# Reshaping a minibinder against endoribonuclease YbeY

The starting design is a helical minibinder of 82 residues that lies across strands and an adjoining helix of endoribonuclease YbeY, from a candidate-phylum bacterium. Every structure and binding effect here is computed, not measured.

Target: MILEISNWSILKKAVSEASFTKGVLENILEKHFFEYNFSSLGIIFVSEQYIRDINSQYRGVDSVTDVLSFGLGTKPFMGEVYICPQYIKNKIHPDFLKEEIIRDVVHGVLHILGYDHKGEFSEKNIQDEMFVKQEDILHNILDEINNRSGKSRRKISKE

Starting design: GIDLEEIFKEFEPELKSFSPEQIEMLRKVAEILAELLEGEEPDEELEEEVKEEYIKVLLSSNEDQRLVVRKVVLRTIIAANQ

Binder helix 4 supplies much of the interface. Its R66 pairs with target E4, and its R70 with target E4 and E80. Further along, binder L74, I77 and I78 cover a patch that includes target I54, Y58, F70 and Y82. Binder helices 2 and 3 meet target L72, and helix 3 also reaches target I2 and the loop around T74.

Each design below swaps binder residues in the working design, the best so far, and is compared with it.

## E to D at position 63, R to E at 70, K to E at 71

The modelled interaction gets much weaker. Binder D63 keeps the salt bridge to target K22, but E70 forfeits those to target E4 and E80. New hydrogen bonds to target S6 and Y50 apparently cannot offset placing acid beside acid.

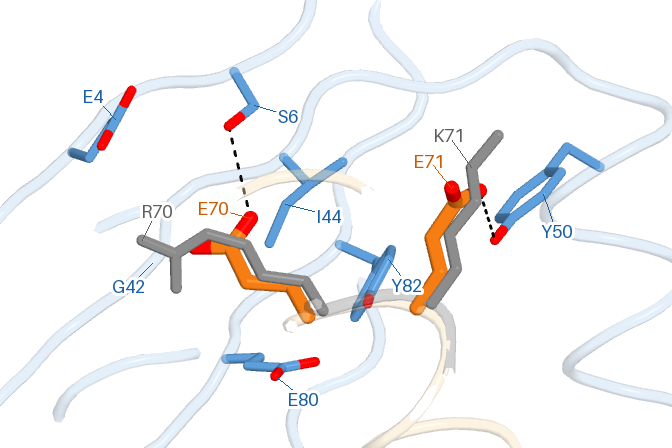
Binder swaps R to E at 70 and K to E at 71 near target E4, Y50 and E80, with old side chains gray, new ones orange and target residues blue. In every panel, a dashed line is a polar contact in that particular model; the text counts only contacts that most of the models share.

## L to V at position 59, E to L at 63, L to F at 67

These swaps are predicted to be very damaging, and no reliable pose emerges. Binder L63 cannot pair with target K22, V59 has less reach toward target I2, and F67 may crowd target S6 and I44.

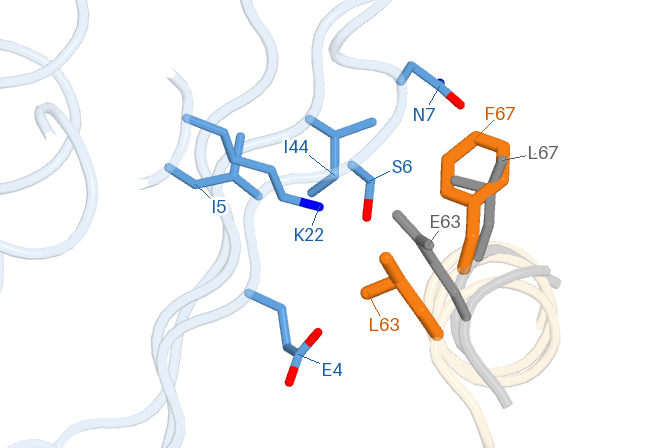
Binder swaps E to L at 63 and L to F at 67 near target S6, K22 and I44.

## I to N at position 55, R to H at 66, I to T at 78

The modelled interaction weakens sharply, leaving the binder's placement uncertain. Binder I55 covers target I2, and I78 covers target I54 and Y58, so polar replacements probably suit them poorly. Histidine is also an unlikely substitute in the salt bridge to target E4.

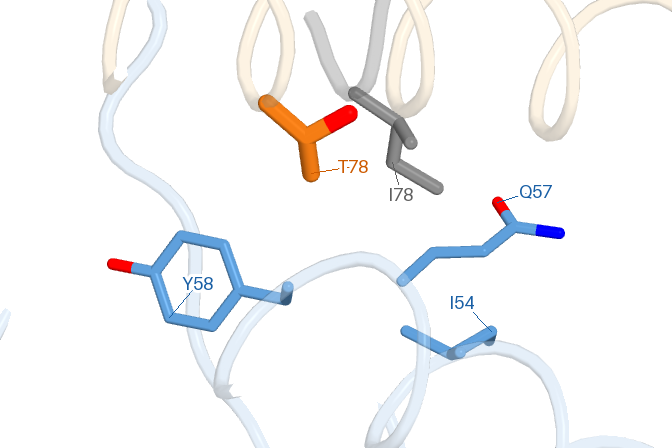
Binder swap I to T at 78 beside target I54, Q57 and Y58.

## E to Y at position 63, R to V at 66, L to T at 74

The modelled interaction gets stronger, and this becomes the working design. Binder T74 gives up target I54 but still rests against F70 and Y82, adding a hydrogen bond to Y82. That bond, or removing an acid near target E4, may outweigh the salt bridges lost at binder positions 63 and 66.

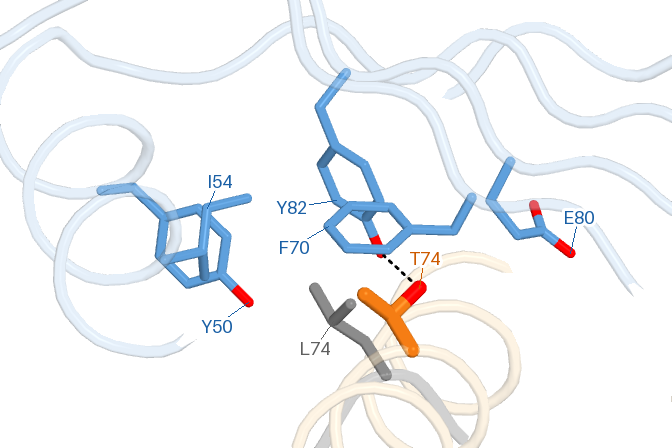
Binder swap L to T at 74 among target I54, F70 and Y82.

## L to E at position 36, K to A at 51, I to D at 55

This combination is predicted to be highly damaging, with no dependable binding arrangement. Acids replace the binder's hydrophobic partners for target L72 and I2, where burying charge is probably costly. Binder A51 also lacks lysine's reach toward target S39 and F77.

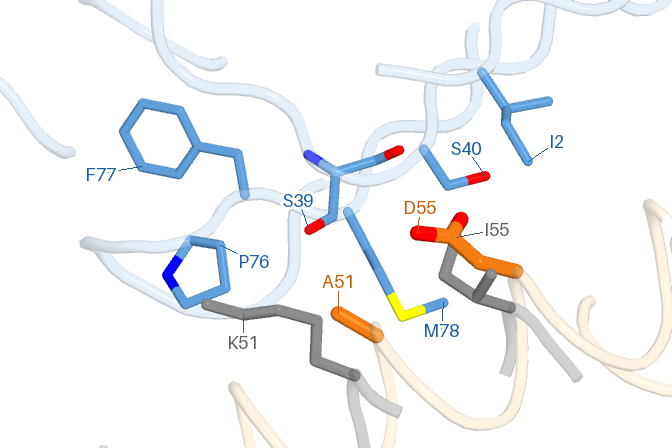
Binder swaps K to A at 51 and I to D at 55 near target I2, S39 and F77.

## L to Q at position 58, R to S at 70, K to Q at 71

The modelled interaction is far weaker, and the pose cannot be trusted. Binder L58 only grazes the target, and K71 lies against target Y50. The likelier culprit is binder S70, too short and uncharged to bridge target E4 and E80.

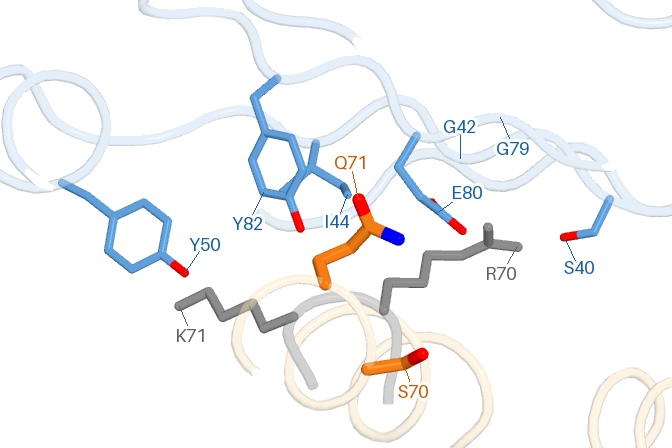
Binder swaps R to S at 70 and K to Q at 71, overlaid on the working design's pose near target I44, Y50 and E80.

## I to V at position 55, R to Q at 70, R to Q at 75

Together, these are predicted to be damaging. Binder V55 retains target I2, and Q75 preserves a hydrogen bond to target Q57. Binder Q70 bonds to target S6 but loses the salt bridges, suggesting that polarity cannot replace charge here.

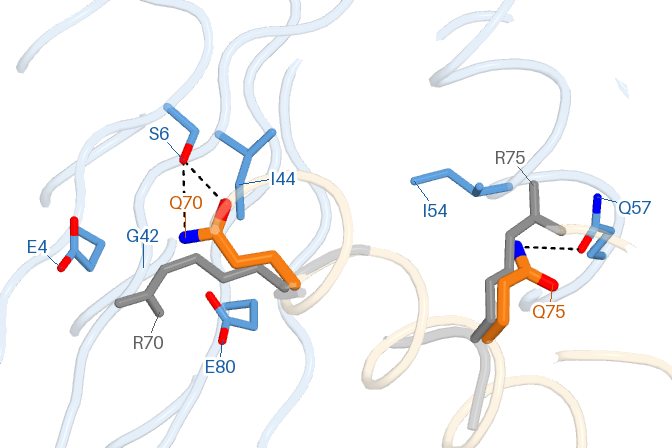
Binder swaps R to Q at 70 and 75 near target E4, Q57 and E80.

## V to R at position 66, K to L at 71, I to M at 77

The swaps are predicted to be advantageous, and all enter the working design. Binder R66 restores its salt bridge to target E4. Binder L71 spreads from target Y50 onto Y82, while flexible M77 extends beyond target F70 to G71 and L72. Each change could contribute.

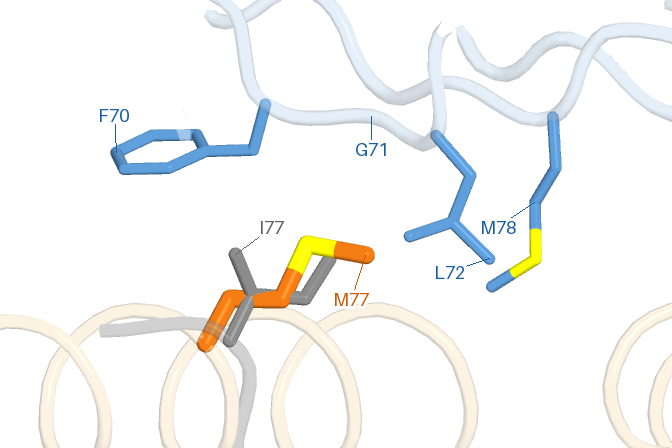
Binder swap I to M at 77 beside target F70, G71 and L72.

## L to Q at position 37, E to D at 41, L to Q at 67

The modelled interaction gets much weaker, although binder Q67 gains a hydrogen bond to target N7. Binder Q37 and D41 make no lasting target contact. Elsewhere, binder E47 and M77 leave target L72, and R70 leaves target I44. The swapped residues' own contacts do not explain so large a drop.

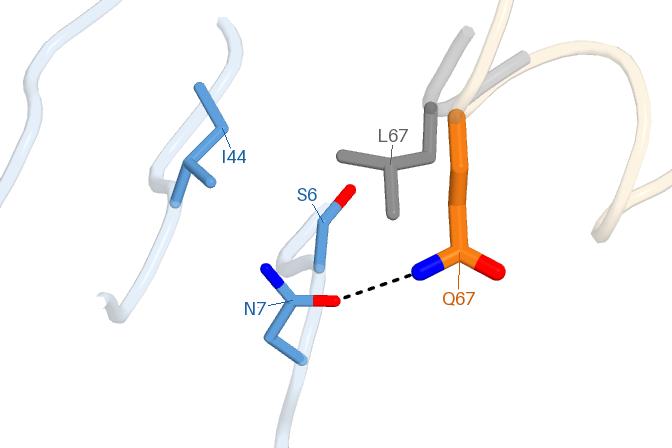
Binder swap L to Q at 67 beside target S6, N7 and I44.

## L to F at position 36, K to Y at 51, R to K at 70

Here the modelled interaction weakens. Binder F36 still meets target L72, but Y51 drops lysine's hydrogen bonds to target T74. Binder K70 pairs with target E4 but no longer with E80, perhaps because lysine lacks arginine's broad charged tip.

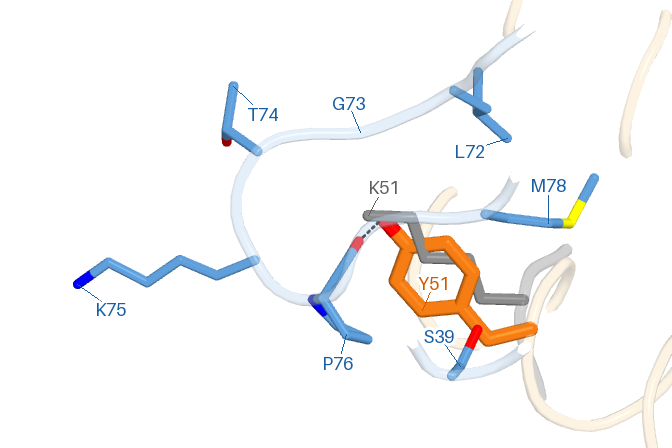
Binder swap K to Y at 51 beside target L72, T74 and P76.

## L to I at position 37, V to T at 50, L to E at 58

These changes are predicted to be severely damaging, and the complex has no convincing pose. The original binder residues merely brush the target, so contacts explain little. Polar replacements at 50 and 58 might disturb the binder's own core.

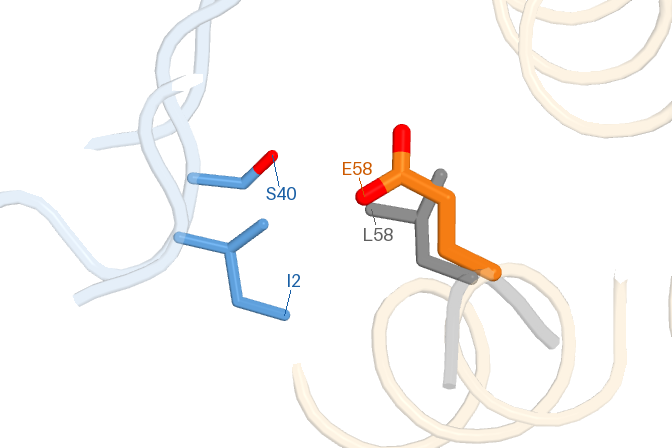
Binder swap L to E at 58 near target I2 and S40.

## L to R at position 36, E to Y at 40, R to Q at 70

The modelled interaction becomes far weaker. Binder R36 abandons target L72, Y40 finds no steady partner, and Q70 touches target E80 without the former salt bridges. Losing hydrophobic cover and charge pairing together probably compounds the cost.

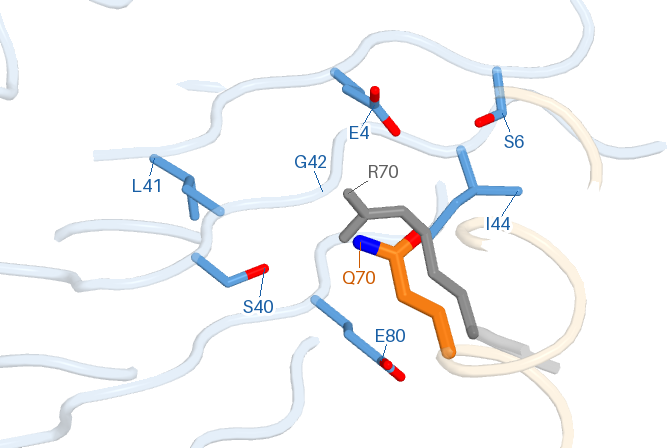
Binder swap R to Q at 70 near target E4, I44 and E80.

## R to Y at position 66, R to I at 75, N to F at 81

This set is predicted to be very damaging, with docking left unresolved. Binder Y66 cannot form a salt bridge with target E4, and the F81 side chain cannot hydrogen-bond to the backbone of target Y58. Their bulk may also interfere.

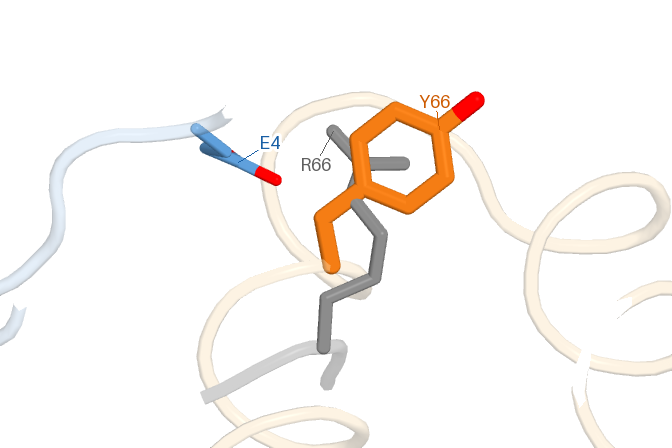
Binder swap R to Y at 66 beside target E4.

## E to Q at position 41, Y to W at 63, R to Q at 75

The swaps are predicted to be tolerated, but bring no clear gain and are not kept. Binder W63 stays against target E4 while losing K22 and a hydrogen bond to the I5 backbone. Binder Q75 only skims the target, and Q41 has no steady contact.

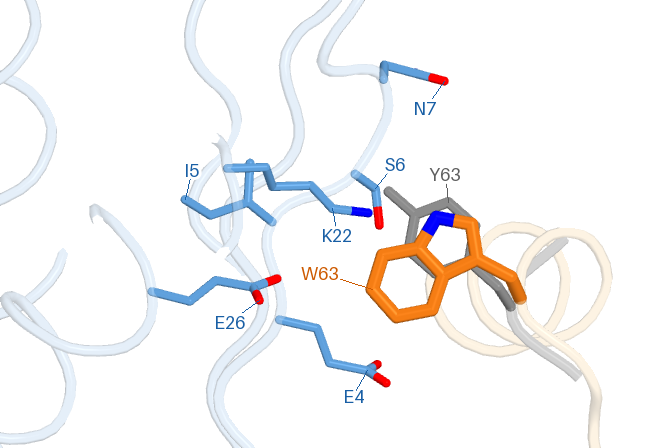
Binder swap Y to W at 63 near target E4, I5 and K22.

## I to V at position 55, Y to E at 63, R to Q at 75

The modelled interaction strengthens, giving a new working design. Binder E63 regains its salt bridge to target K22, despite nearby target E4. Binder Q75 hydrogen-bonds to target Q57, and V55 keeps target I2 and S39. V55 and Q75 earlier accompanied Q70 in a weaker design, which points to Q70 as the problem there.

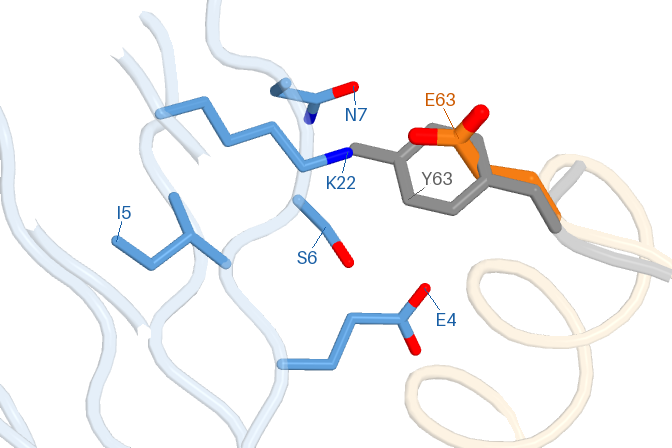
Binder swap Y to E at 63 near target E4 and K22.

## K to L at position 51, R to K at 70, I to H at 78

The modelled interaction gets much weaker, and the binder shifts. Binder L51 loses the hydrogen bonds to target T74 and P76, K70 loses target E80, and H78 retains only target Y58. Loosening these separate anchors plausibly lets the binder slide.

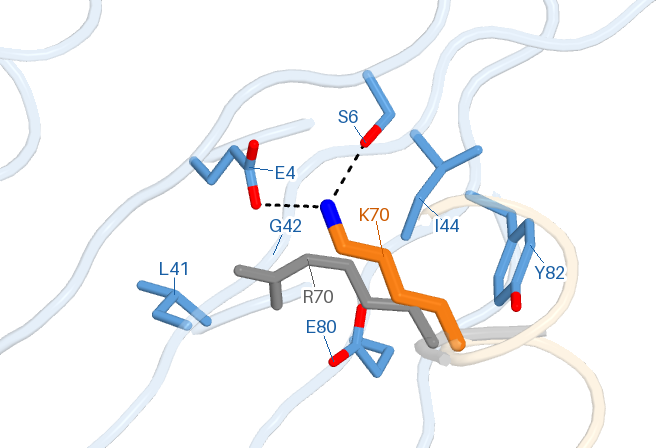
Binder swap R to K at 70 near target E4, I44 and E80.

## What this target wants

The best design comes from the swaps at binder positions 55, 63 and 75. It differs from the start at V55, L71, T74, Q75 and M77, and its modelled interaction is far stronger, with a confidently predicted interface.

Final design: GIDLEEIFKEFEPELKSFSPEQIEMLRKVAEILAELLEGEEPDEELEEEVKEEYVKVLLSSNEDQRLVVRLVVTQTMIAANQ

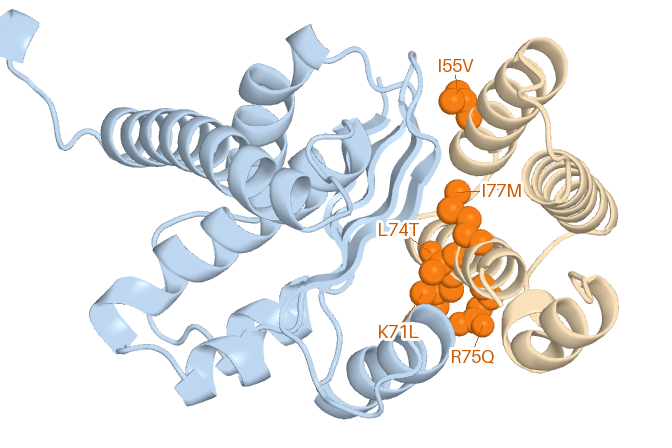
The final complex, with target pale blue, binder pale orange and side chains that differ from the start as orange spheres.

Because swaps come in groups, individual preferences remain inferences. The predictions most consistently favor binder R70 bridging target E4 and E80: every design replacing it fares worse. Binder R66 and E63 add pairing with target E4 and K22, though both are absent from one improved design.

Over the target's aromatic patch, the predictions favor hydrophobic binder L71, M77 and I78, with small, polar T74 bonding to target Y82. At the edges, they favor hydrogen bonding from binder Q75 to target Q57, N81 to Y58, and K51 to the T74 loop. Target L72 and I2 suit aliphatic partners at binder positions 36 and 55.

The predictions argue against charges at binder positions 36 and 55, polar residues at 78, rings at 66, and polar replacements for binder leucines that hardly meet the target but may support the fold.